Side-chain changes in a minibinder against a bacterial RidA family protein

The surface that the binder covered on this bacterial RidA family protein was largely helical. It combined a patch of leucine, valine, alanine and cysteine with nearby lysines and arginine, and was bordered by loops carrying acidic and polar side chains. All structures and effects on binding described here came from computation, not experiment.

Target sequence: MPRTTLRPKSLDFQPRPTYPYSPGTRGGGMIFTAGQVAWDETGEVTGIGDVAAQTRQTLKNVVAVLCEGGASVDDVIKCTVYLADIRDFKAMNAEFAKLFPTDPPARTTIQAKLAEPTMLVEIEAVAWVGS

Starting sequence of the 80-residue minibinder: GRLKPLNPEDDALVSYLFRQLAGSDDEATQKSILRAIMFVVPPNAAPPKDWAELLAALTDSHKEFLREEGDERIQEWMRQ

In silico complex, binder last:
């Protein structure tokens, strides 16, 4: 079964063709999001210096991909969180808990250098929407 | 007024989520979509710009669900 590209309008900013990836894909009952960062609909990183604001925007972008794929947030089975600075764990976690207050998905959280110095958090998600 | 318009990306996402809710017959899916809506909507937010069109797309069952399960912000929008 071929995979389907998931490209919500809020993440369909130019120039897309210069990077070979989709915001998300669906196949075989699975949805994978690309790693999302705190960019707005114009492709600009928002919440500069503010990891809580960036986590909220990043998670909104994950939600947009899930919705395009027909998933709810309860369908998320795994998240991976990349922090530019692991000391931001608590601030990230507080925002994460707002979206996943009960029975949260499995999660890995690590420190990593991200693609741009203004990116403080990156989150990818895997969801199951099969039967 | 005291309610603030959603910024453009939040407006688009909230509108999209309501349209997904309007197309849903499954209560578990509706609850999950509503939780995402409430996550995206900031405090004191006005409804999305296309609220009238969104309301027209919702069935009476969807509207009752929103009145019962939505937080105070959603319930206020339903009264408008």
């Amino acid at each position: 079964m071929p995979r389907t590209t998931l490209r919500p309008k809020s993440l369909d900013f130019q120039p897309r063709p210069t990077y070979p990836y989709s915001p998300g894909t669906r196949g075989g009952g699975m949805i994978f999001t690309a790693g999302q960062v705190a960019w707005d609909e114009t492709g600009e990183v928002t919440g500069i210096g503010d990891v809580a604001a960036q986590t909220r925007q990043t998670l909104k972008n994950v939600v947009a991909v899930l919705c395009e794929g027909g998933a709810s947030v309860d369908d998320v089975i795994k998240c991976t969180v990349y922090l530019a600075d692991i000391r931001d764990f608590k601030a990230m976690n507080a925002e994460f808990a707002k979206l996943f207050p009960t029975d949260p998905p499995a999660r890995t959280t690590i420190q990593a250098k991200l693609a741009e110095p203004t990116m403080l958090v990156e989150i990818e998600a895997v969801a199951w929407v099969g039967s | 007024g005291r309610l603030k318009p959603l910024n453009p990306e939040d407006d688009a996402l909230v509108s999209y989520l309501f349209r997904q809710l309007a197309g849903s017959d499954d209560e578990a899916t509706q609850k999950s979509i509503l939780r995402a809506i409430m996550f995206v909507v900031p405090p004191n937010a006005a409804p999305p710009k296309d609220w009238a069109e969104l309301l027209a797309a919702l069935t009476d069952s969807h509207k009752e669900f929103l009145r019962e399960e939505g937080d105070e912000r959603i319930q206020e929008w339903m009264r408008q």

The binder met the target with its first two helices. Each variant carried one change and was compared with the parent sequence, meaning the best design up to that point.

D10F replaced an aspartate in the binder's first helix that formed a salt bridge with target K60. For this change, predicted binding was lower. The variant could not be placed reliably on the target, but phenylalanine cannot form a salt bridge, and that loss was a likely cause.

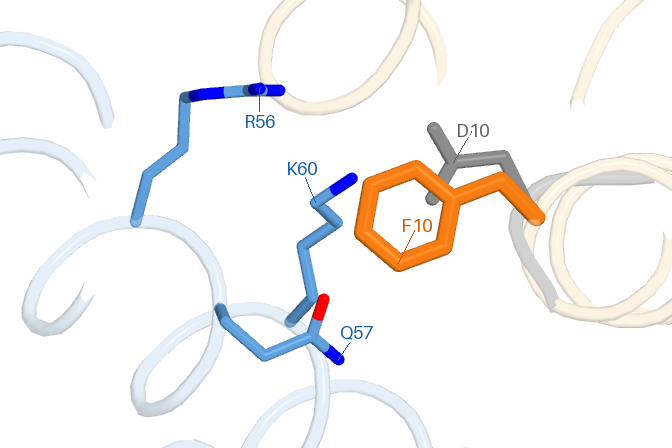
D10F laid onto the parent's pose, with the old side chain in gray, the new one in orange and target R56, Q57 and K60 in blue. Only one of the repeated predictions is pictured each time, with dashes for its possible hydrogen bonds; the text counts only contacts that most of the models share.

V40W enlarged a valine in the binder's second helix that rested against target K60. In the calculations, it appeared to compromise binding. No dependable bound structure emerged, so it was only an inference that the indole ring needed more room than the site offered.

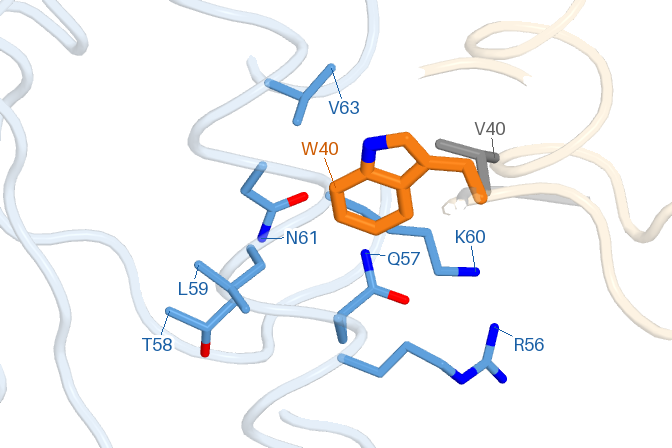
V40W laid onto the parent's pose, near target R56, L59, K60 and V63.

E9Q altered a first-helix glutamate that lay against target E41, close to the like charges of both D40 and E41. Taken alone, this variant was predicted to bind far more tightly, and it became the parent sequence. Binder Q9 packed against target S10, D40 and E41 and hydrogen bonded to Q57 and N61. Replacing the carboxylate with a neutral amide probably relieved repulsion from the acidic loop.

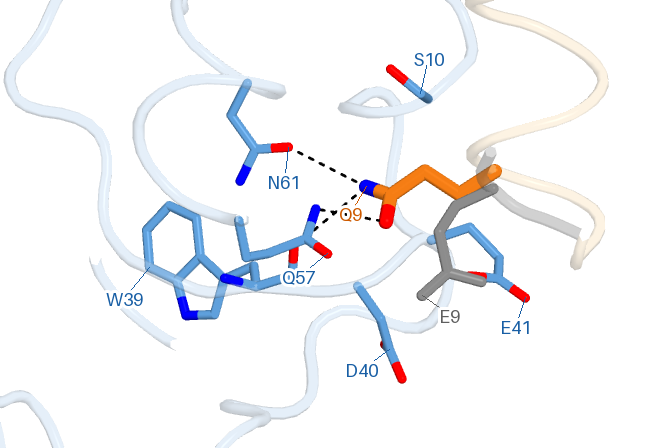
E9Q among target S10, D40, E41, Q57 and N61.

P42A replaced a binder loop proline that only grazed target R56. Our model estimated that binding was essentially unchanged, and the proline was kept. Alanine made the same marginal contact, while binder D10 gained packing against target K60. The proline ring itself seemed to contribute little.

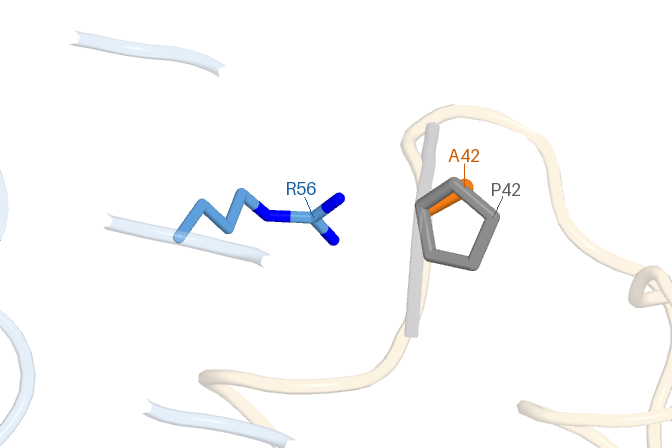
P42A beside target R56.

F39Y added a hydroxyl to a second-helix phenylalanine that sat among target R56, L59, K60, K98 and L99 and made a backbone hydrogen bond to R56. For F39Y, computed binding was lower. Tyrosine kept those contacts and added hydrogen bonds to the side chain and backbone of target E95. These may not have repaid the cost of stripping water from a hydroxyl in a largely nonpolar site.

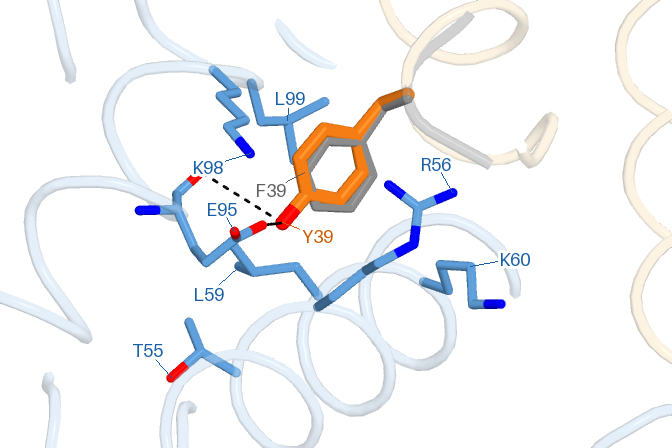
F39Y among target R56, L59, K60, E95, K98 and L99.

Q9M replaced the binder glutamine that touched target S10, D40 and E41 and hydrogen bonded to Q57 and N61. In the predictions it appeared to be neutral, and glutamine stayed. Methionine preserved the packing without either hydrogen bond, suggesting that the earlier gain at this position owed more to removing the charge than to making those bonds.

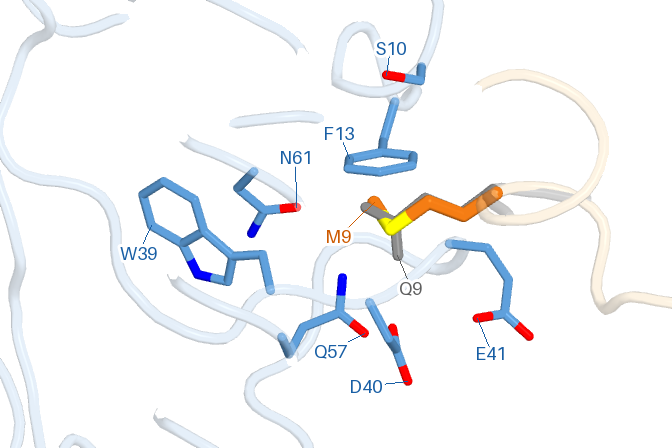
Q9M with target S10, D40, E41, Q57 and N61.

A36I enlarged a second-helix alanine that lightly brushed target V63, V73 and L99. On its own, the variant was expected to bind less tightly than the parent sequence. Isoleucine packed against target V73, and new hydrogen bonds joined binder Q9 to target S10 and binder S32 to target D74. However, binder Q9 lost its packing with target D40 and E41, as did binder L13 with target K60. The added bulk may have shifted how the first helix sat.

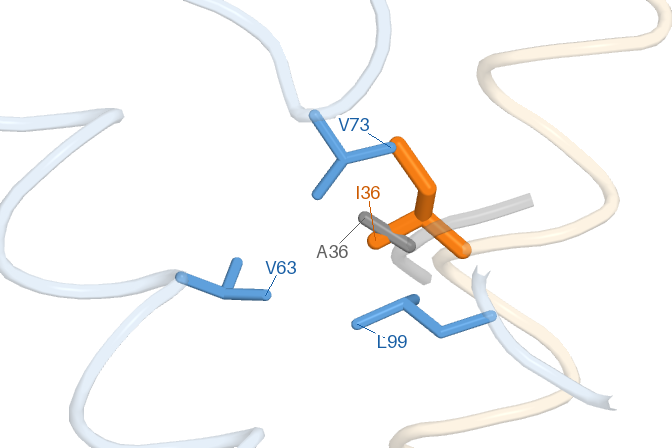
A36I facing target V63, V73 and L99.

F39W put tryptophan in place of the binder phenylalanine surrounded by target R56, L59, K60, K98 and L99. Our model estimated that it greatly diminished binding. The bound arrangement was too uncertain to assign contacts. Together with the tyrosine result, this suggested a pocket with little tolerance for a larger or more polar ring.

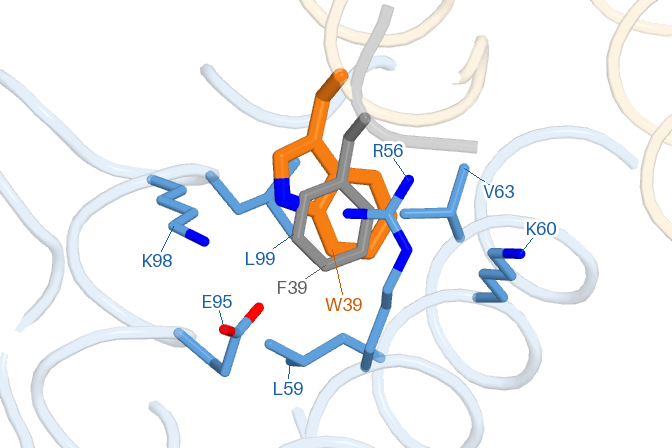
F39W with target R56, L59, K60, K98 and L99.

D10Q exchanged the binder aspartate paired with target K60 for a longer, neutral amide. For D10Q, predicted binding was much lower, and no trustworthy placement was found. Both an aromatic and a polar replacement had now scored below aspartate, which pointed to the negative charge as the useful feature.

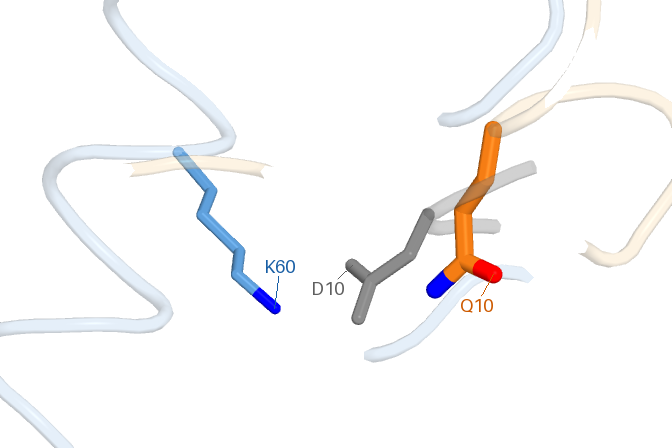
D10Q beside target K60.

A12I changed a first-helix alanine that had no consistent contact with the target. As modelled, it appeared to boost binding, and it joined E9Q in the parent sequence. Isoleucine reached target K9 and S10, probably burying surface that a methyl group was too short to cover.

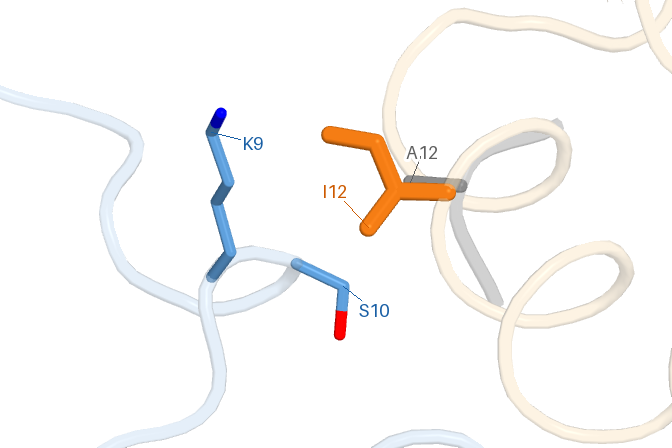
A12I next to target K9 and S10.

Q9K introduced a positive charge at the binder glutamine that packed against target S10, D40 and E41 and hydrogen bonded to Q57, N61 and the S10 backbone. By itself, it was predicted to make binding much weaker than in the parent sequence. Lysine still touched target S10 and E41 and bonded to the E41 backbone, but formed no salt bridge. Binder I12, S32 and F39 also lost contacts with target S10, V73 and K60, respectively. A charge without a partner may have been costly here, even beside an acidic loop.

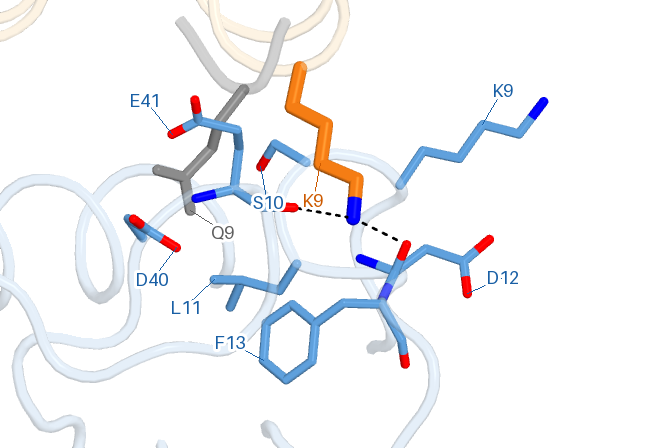
Binder change Q9K near target S10, F13, D40 and E41.

L13Q replaced a first-helix leucine that lay across target K60, V63 and A64. Our model estimated that this diminished binding. Glutamine traded that packing for a hydrogen bond to the target K60 backbone, and binder L17 lost touch with target V63. An amide was probably a poor match for this nonpolar patch.

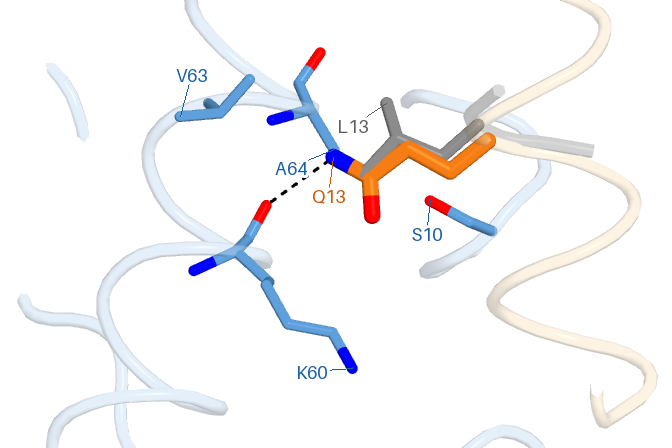
L13Q facing target K60, V63 and A64.

P42W placed tryptophan at the binder loop proline, which had no persistent target contact in this parent sequence. For P42W, computed binding was far lower. Tryptophan found no lasting contact either, while binder Q9, D10 and P43 gained contacts with target W39, K60 and R56, respectively. The contacts did not explain the drop.

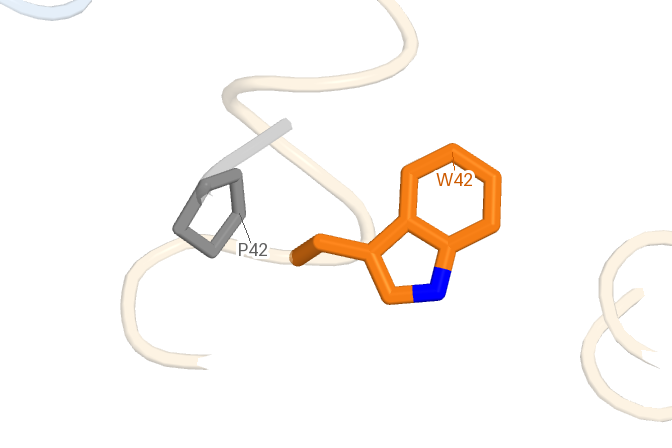
P42W with the parent binder laid onto the new pose and no target residue near enough to draw.

L13M substituted methionine for the binder leucine resting on target K60, V63 and A64. In the calculations, it appeared to compromise binding severely. Methionine touched target K60 and A64 but not V63. Binder Q9 lost its packing with target D40, and binder Q20 lost its contacts with target C67 and A71. Since both replacements gave up target V63, leucine's branched shape probably mattered as well as its hydrophobicity.

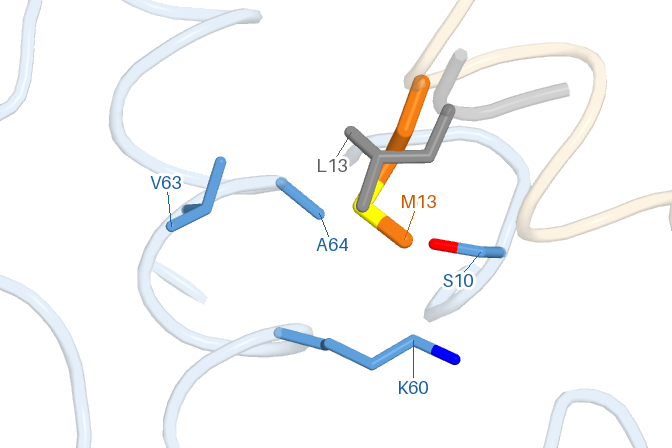
L13M with target S10, K60, V63 and A64.

N7P changed a binder loop asparagine, just ahead of the first helix, that skimmed target E41. Taken alone, the variant was expected to bind about as tightly as the parent sequence, and it was not carried forward. Proline made no regular target contact, so the light touch it replaced was probably dispensable.

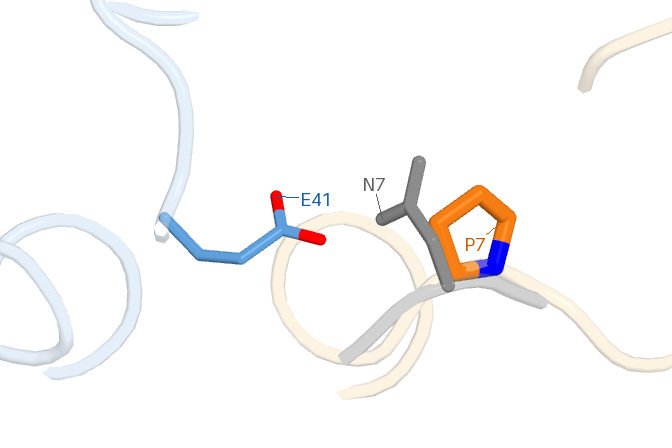
N7P near target E41.

Y16A removed the ring of a first-helix tyrosine that leaned on target K9, although in the starting design it had touched C67 and E68. Our model estimated that it boosted binding, and the change entered the parent sequence. Alanine made only faint contact with target C67. No new interaction explained the gain, though the bulky ring may have been awkward to accommodate.

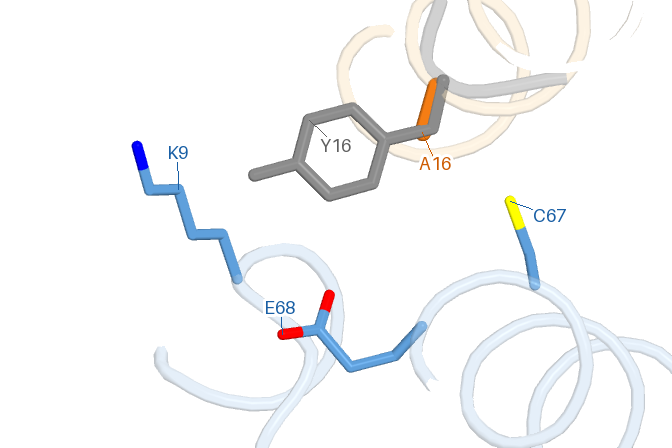
Y16A with target K9, C67 and E68.

Q20V shortened a first-helix glutamine that packed against target C67 and hydrogen bonded to the A71 backbone. For Q20V, predicted binding was much lower. Valine scarcely reached target C67 and could not supply the hydrogen bond. Binder P8 also lost packing with target E41, and binder Q9 its bond to target N61, so the glutamine may have helped hold the whole helix in position.

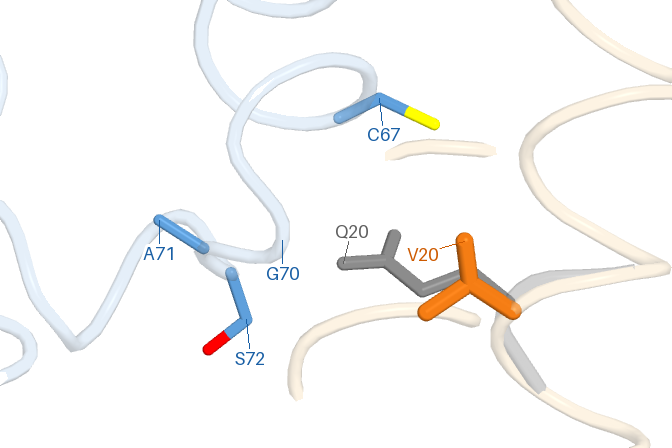
Q20V beside target C67, G70, A71 and S72.

The best design in the series was E9Q+A12I+Y16A. It was predicted to bind far better than the starting design, and its interface was modelled with confidence.

Final sequence: GRLKPLNPQDDILVSALFRQLAGSDDEATQKSILRAIMFVVPPNAAPPKDWAELLAALTDSHKEFLREEGDERIQEWMRQ

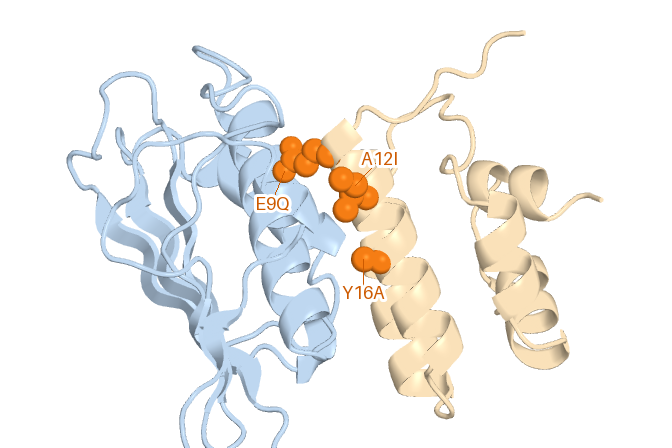
The final complex, with the target in pale blue, the binder in pale orange and the side chains changed by E9Q+A12I+Y16A as orange spheres.

On this target, the predictions favored a closely fitted nonpolar center with polar anchors around it. The center called for phenylalanine at binder position 39, against target L59 and L99, and leucine at position 13, over target V63 and A64. The favored anchors were aspartate at binder position 10, paired with target K60, and glutamine at position 20, reaching the target A71 backbone. Binder L17 lay on target V63 and C67, and binder S32 and R35 engaged the region around target D74, but these positions were never varied.

Elsewhere on the binder, the predictions favored an uncharged side chain at position 9, either glutamine or methionine, along with isoleucine over alanine at 12 and alanine over tyrosine at 16. They argued against either charge at 9, loss of the charge at 10, glutamine or methionine at 13, valine at 20, and the bulkier side chains tried at 36, 39, 40 and 42. An added hydrogen bond or packing contact was not, by itself, a reliable sign of better predicted binding.